User: The target is the urease accessory protein UreE from Niallia.

Target sequence: MIVEQIITNMEEMEKEEIIKRHIEKVYLESDHLVKRIQRVTTDHGKEIGIRLKEPRDLTAGDVLYMDDKNLIVVDVLSDDLLVIQPRSLKEMGTIAHQLGNRHLPAQFEDDVMLVQYDYLVEELLQDLQIPFKREERKVKQAFRHIGHSHE

Starting binder: MDEYEQLFAKFFGPEAARRYRPELAELARAKSEDEAERALDRIYREDPSHSDFYYRVLYYFRFNN

Folding the sequences together gives this model.
Amino acid sequence: MIVEQIITNMEEMEKEEIIKRHIEKVYLESDHLVKRIQRVTTDHGKEIGIRLKEPRDLTAGDVLYMDDKNLIVVDVLSDDLLVIQPRSLKEMGTIAHQLGNRHLPAQFEDDVMLVQYDYLVEELLQDLQIPFKREERKVKQAFRHIGHSHE
Amino acid sequence: MDEYEQLFAKFFGPEAARRYRPELAELARAKSEDEAERALDRIYREDPSHSDFYYRVLYYFRFNN
């Protein structure tokens, strides 16, 4: 099976449309979501060639295949993250600038900044007295270095 | 009748849906995958033949909670 486009995402599907179908999964490490061309294996042992024609990343919940009875869905394995919880815009600006200066990819949700665990980043957060937690999370998107484009 | 009771009745018949009405009502109130799992676990323990419904509902919550 060759997949050249993403049909939809699980976040965009109605409840009944999901529950009425059997769900087969492709589990990827989060850093593999950027690979538009890759060979993958489902949790049922089916081999799938992904070859996206559009310049985009995969995201968690992307539907690779859908018929009346079946879904094949991209899911993501957990990352070990630092969930940075700045108390002010000044604190967010401070940590974002410092980590950006170190070329560390980040994601942002509401009032928090997410980065992959690094003990040096943890030490920096402790030194700056900026609140954080260390958690395993399944991210929706890959961590990408700022400045790269999908050309 | 809540949405999960209606869905359950579609797949397993109205008698089965009535049997698990309390669990399906709890499922309708669930705000997380963990809360949904607790309600679904009680149905599964009584009748494992509903396992496909169990896993599909949990997977819905994985992306929609």

All structures and outcomes here come from prediction, not from measurement.

How does a mutant with L7A and N64V fare?

Reply: It is strongly disfavored by the calculation. In the parent sequence, L7 in helix 1 rests against the target's K15 and E16, and N64, in the terminal loop, hydrogen-bonds to the backbone of target M10. Alanine shortens one side chain and valine makes the other nonpolar. No reliable complex is predicted, and either change could be responsible.

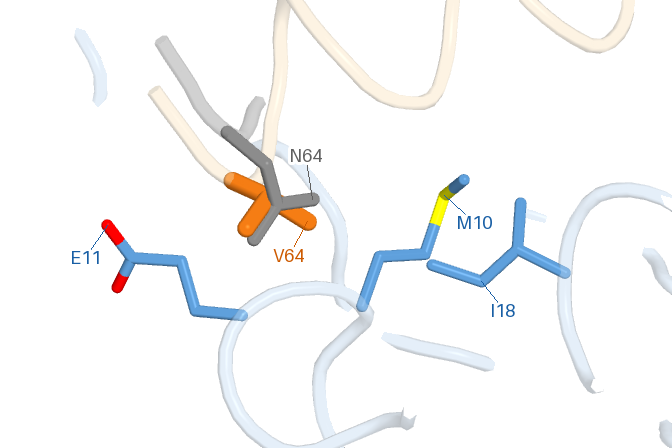
N64V near target M10, E11 and I18, with the old side chain gray, the new one orange and target residues blue. These views use one predicted model apiece and draw its polar contacts as dashes; the text follows the consensus of the predictions, so the two can differ.

User: What about F63Y, in helix 4?

Reply: Computed binding goes down sharply. F63 sits against the target's M10, A60 and G61. Tyrosine keeps those neighbors and reaches target E11, while binder R62 loses its packing with target K138. The added hydroxyl may be hard to accommodate in this snug, largely nonpolar spot.

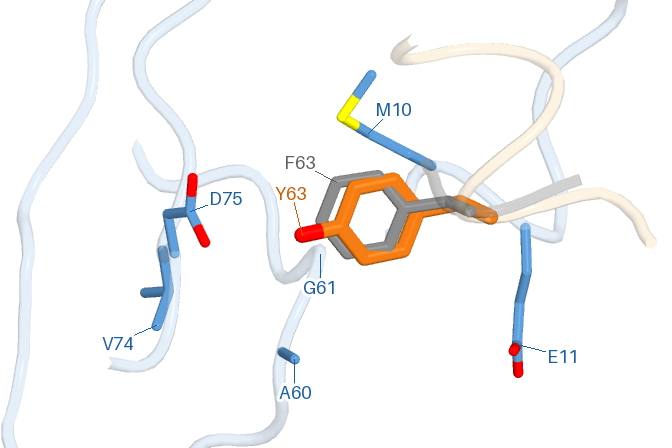
F63Y beside target M10, E11, A60 and G61.

User: And E3K with Y4E, both in helix 1?

Reply: This mutant ranks far lower. Originally both residues lie against target K15, E3 making a salt bridge and Y4 a hydrogen bond. Now K3 pairs with target E16, E4 pairs with K15, and binder N64 touches target E11. The new charge pairs may not make up for the lost packing, though the two changes cannot be judged separately.

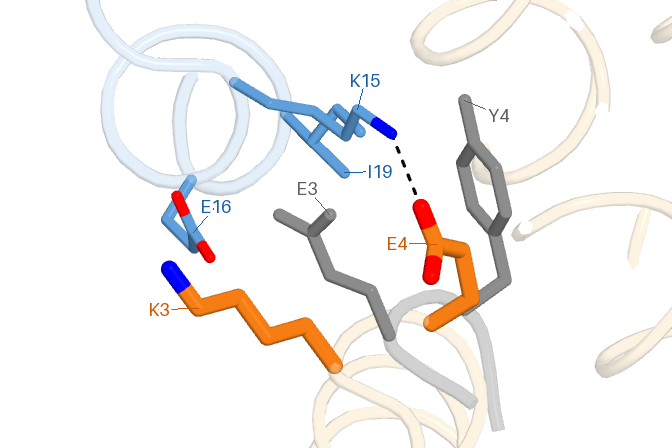
E3K and Y4E with target K15, E16 and I19.

User: What does R56I do?

Reply: It is computed to be highly unfavorable. From helix 4, R56 hydrogen-bonds to the backbone of target I19, K20 and R21 and lies along I19 and R21. Isoleucine is shorter and its side chain cannot donate hydrogen bonds, which probably explains why the mutant has no dependable docked position.

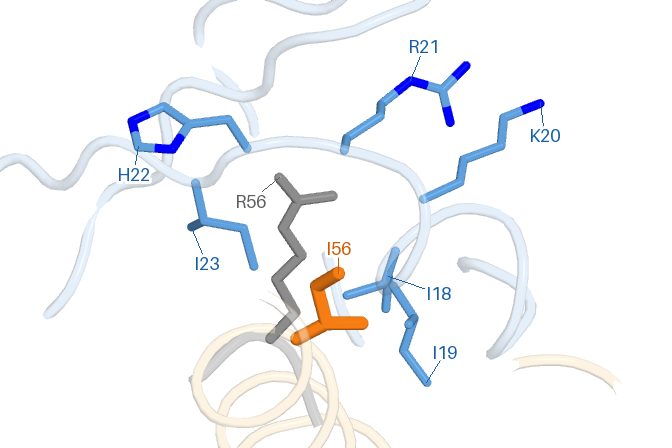
R56I overlaid on the parent's pose, near target I19, K20 and R21.

User: How about Y60W, also in helix 4?

Reply: It ranks lower. Tyrosine and tryptophan both press against the target's K15 and I18, so the bulkier ring finds no new partner. The contacts alone do not explain the decline.

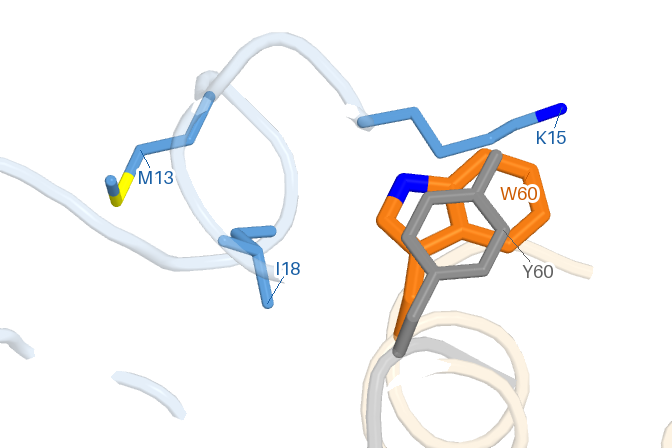
Y60W alongside target M13, K15 and I18.

User: What happens with its neighbor, Y59M?

Reply: Computed binding goes down. Y59 lies across target M10, I23, K25 and D75, hydrogen-bonding to D75. Methionine retains the first three but loses D75, and binder R62 no longer packs against target K138. Binder Y55 picks up target I23 and K25, with a hydrogen bond to K25, but this apparently cannot replace a ring that both packs and bonds to the acid.

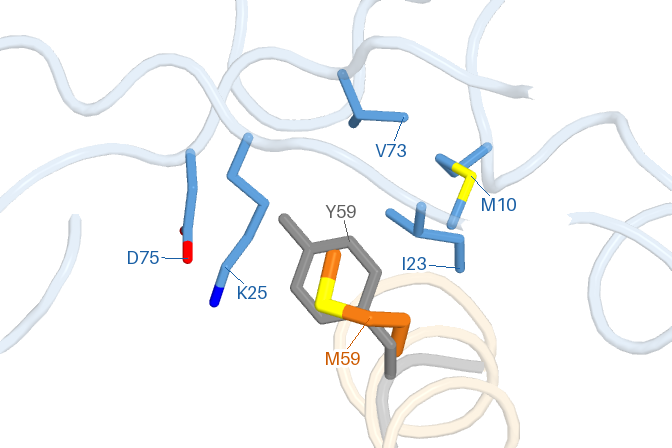
Y59M among target M10, I23, K25 and D75.

User: Suppose R56Y and Y60W are combined.

Reply: The calculation disfavors the pair heavily and yields no trustworthy complex. Y60W alone costs less and preserves the contacts with target K15 and I18, so R56Y probably adds much of the damage. A rigid tyrosine is unlikely to reproduce arginine's hydrogen bonds to the target backbone.

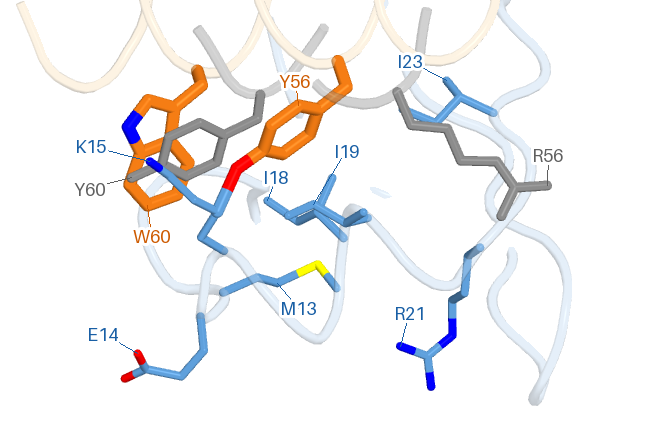
R56Y and Y60W near target K15, I18, I19 and R21.

User: How does F63W compare with the parent sequence?

Reply: It ranks much lower. Phenylalanine nestles against target M10, A60 and G61, whereas the tryptophan mutant cannot be placed with confidence. Together with F63Y, this suggests little room for anything larger.

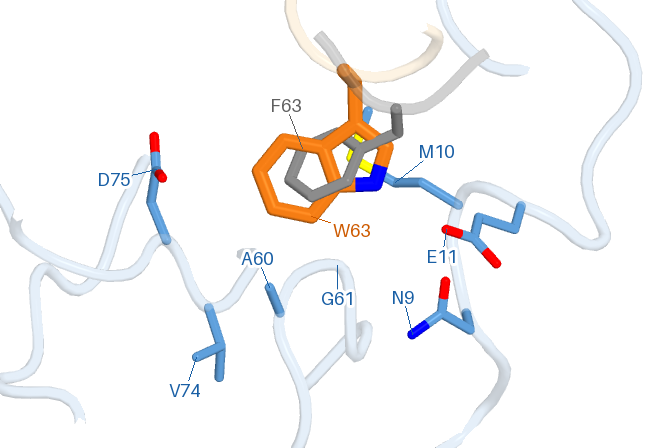
F63W next to target M10, A60 and G61.

User: And Y4W?

Reply: Computed binding goes up substantially, and this mutant becomes the parent sequence. Y4 packs against target K15 and hydrogen-bonds to it. Tryptophan gives up that bond but spans both K15 and I19 on the target's helix, while binder K10 gains packing with target E16. Covering more nonpolar surface seems to be worth more here than the hydrogen bond.

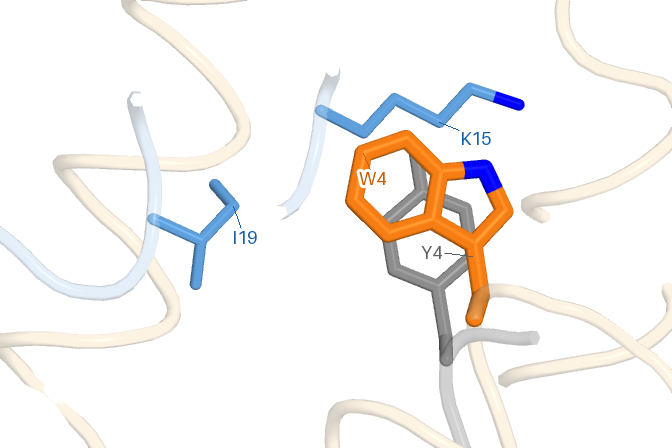
Y4W with target K15 and I19.

User: With W4 in place, what do R62N and F63M do?

Reply: Together they are computed to be very unfavorable, and the binding pose becomes uncertain. R62, in helix 4, forms a salt bridge with target D75 and touches target K138 despite their like charges. Asparagine removes that positive charge, while methionine replaces the flat ring against target M10, A60 and G61 with a flexible chain. Either loss could matter.

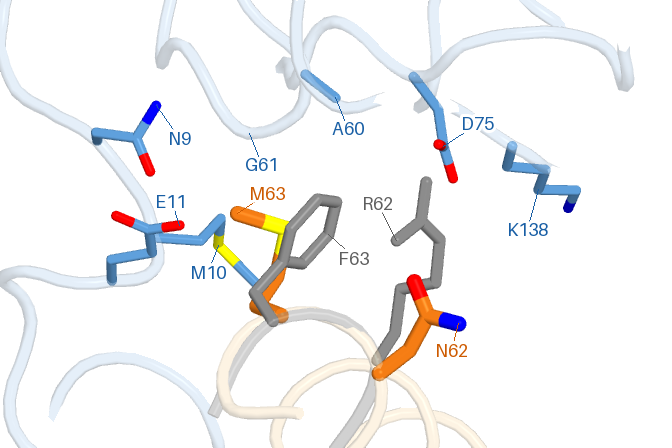
R62N and F63M overlaid on the parent's pose, near target M10, A60, D75 and K138.

User: What is the effect of F63Y in this parent sequence?

Reply: It again ranks far lower. Tyrosine adds target E11 to phenylalanine's contacts, and binder N64 also meets E11. However, packing disappears between binder K10 and target E16, and between binder R62 and target K138. The hydroxyl may nudge the whole binder out of its preferred fit.

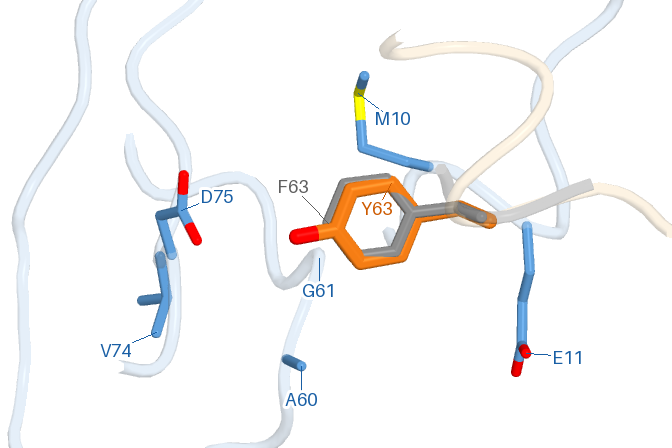
F63Y amid target M10, E11, A60 and G61.

User: What if Q6R accompanies F63Y?

Reply: Computed binding still falls steeply. Q6, in helix 1, has no stable target partner, whereas arginine forms a salt bridge with target E16. Binder R56 also reaches target H22. Otherwise the contacts shift just as with F63Y alone, so the new charge pair does not appear to offset the tyrosine.

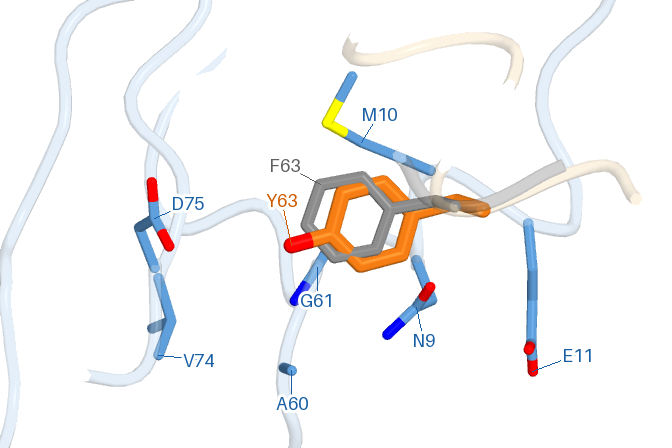
The F63Y change in this mutant, with target M10, E11, A60 and G61.

User: How does N64H do?

Reply: It ranks about level with the parent sequence and is not kept. Asparagine hydrogen-bonds to the backbone of target M10. Histidine keeps that bond, adds others to the backbone of target E11 and M13, and leans on E11. It is tolerated, but the extra contacts bring no clear predicted gain.

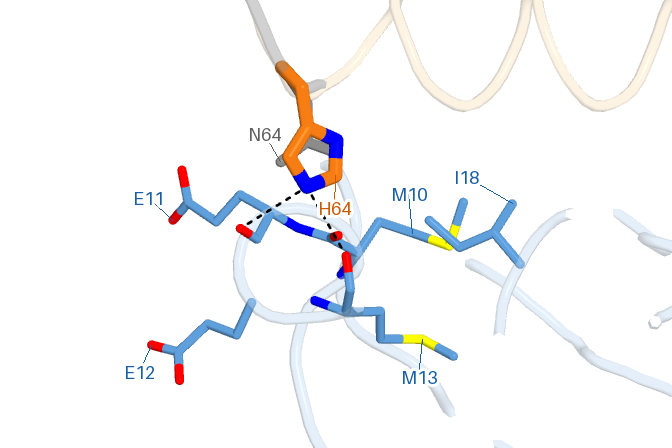
N64H near target M10, E11 and M13.

User: And Y55E, in helix 4?

Reply: Computed binding is essentially unchanged, so the parent sequence stays. Neither tyrosine nor glutamate touches the target consistently here, which probably explains why such different side chains are interchangeable.

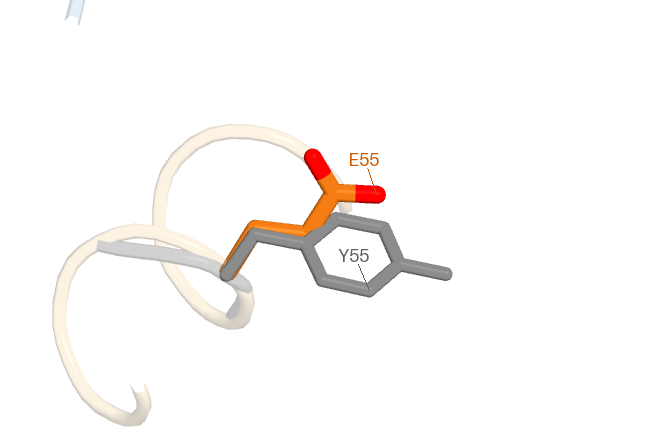
Y55E, with no target residue near enough to be drawn.

User: What about F63L?

Reply: The calculation strongly disfavors it, with no convincing bound pose. Leucine is nonpolar, but smaller and branched, and probably cannot cover target M10, A60 and G61 as a flat ring does. Since the larger aromatics also rank lower, the site seems to select for shape as well as hydrophobicity.

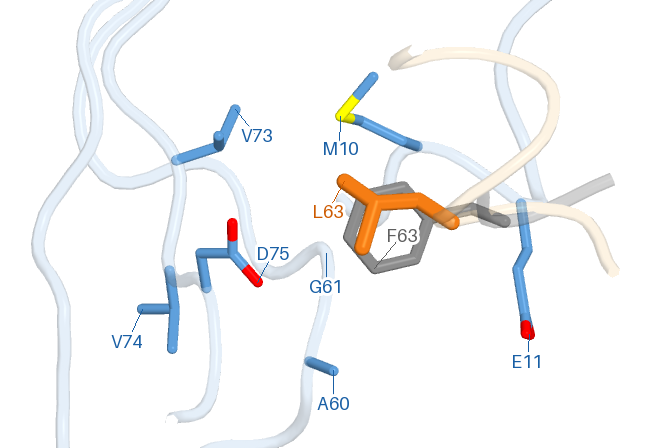
F63L facing target M10, A60 and G61.

User: What comes of E23D together with N64H?

Reply: This mutant is favored by the calculation and becomes the parent sequence. H64 again extends asparagine's backbone bonding from target M10 to E11 and M13, and packs against E11. Binder position 23, in helix 2, has no lasting target contact as either acid. Because N64H alone is neutral, E23D seems to contribute, by itself or jointly with histidine, but the contacts do not show how.

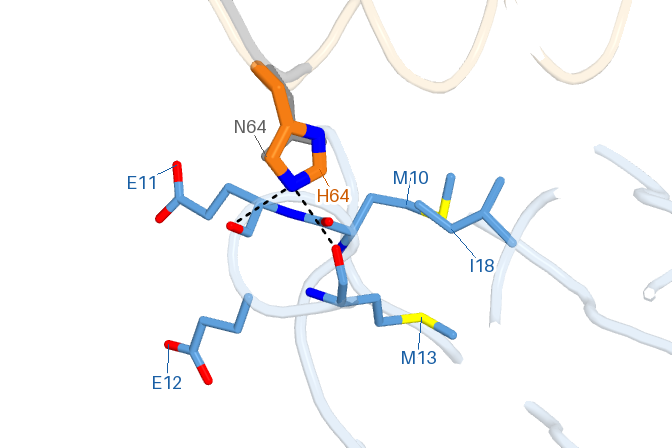
The N64H change in this mutant, beside target M10, E11 and M13.

User: How do K10R and Y59K fare on that background?

Reply: They rank much lower, and no reliable complex emerges. Binder K10, in helix 1, forms a salt bridge with target E16, which arginine could in principle retain. Y59 covers target M10, I23, K25, V73 and D75 and hydrogen-bonds to D75. Lysine removes the ring and could put a positive charge near K25. Given Y59M, Y59K is the likelier cause, though it is not tested alone.

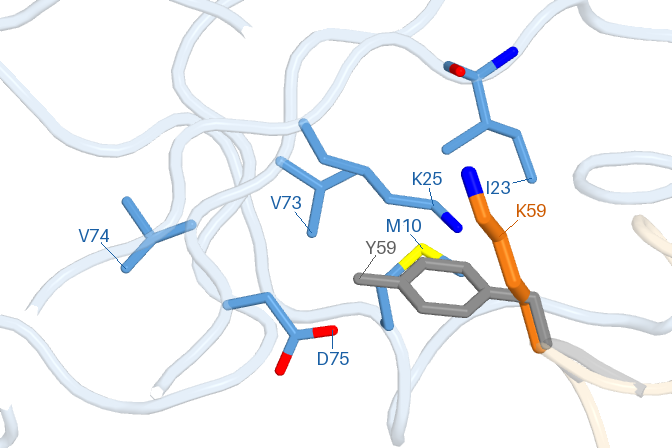
Y59K overlaid on the parent's pose, among target M10, I23, K25, V73 and D75.

User: Which design is best overall, and what does this target want from a binder?

Reply: The best design carries Y4W, E23D and N64H, and ranks far above the start, with a confidently predicted interface.

Final binder: MDEWEQLFAKFFGPEAARRYRPDLAELARAKSEDEAERALDRIYREDPSHSDFYYRVLYYFRFHN

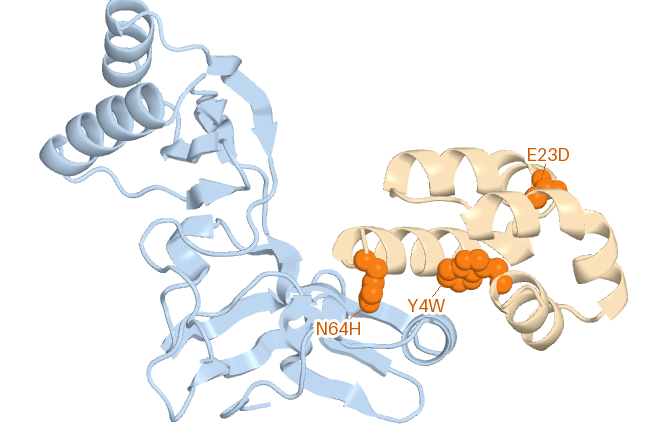
The final complex, with the target pale blue, the binder pale orange and side chains that differ from the start as orange spheres.

The predictions favor a binder that covers the target's helix around K15 and I19 and reaches the strands bearing I23 and D75. In binder helix 1, they favor tryptophan at position 4, spanning target K15 and I19. Nearby, binder E3 and K10 pair with target K15 and E16. Binder L7, F11, F53 and V57 add nonpolar packing along that target helix, although none of these supporting residues is tested alone.

In binder helix 4, the calculation prefers arginine at 56 for bonding to the target backbone, tyrosine at 59 for packing and bonding to target D75, tyrosine at 60 against target K15 and I18, and phenylalanine at 63 against target M10, A60 and G61. Binder R62 adds a salt bridge to D75. Position 64 accepts asparagine or histidine, both able to bond to the target backbone, with histidine favored alongside D23. Position 55 tolerates glutamate.

The predictions argue against replacing the binder's R56 or Y59, enlarging Y60, or making F63 larger, smaller or more polar. They also caution against assuming that an extra salt bridge or hydrogen bond will raise computed binding.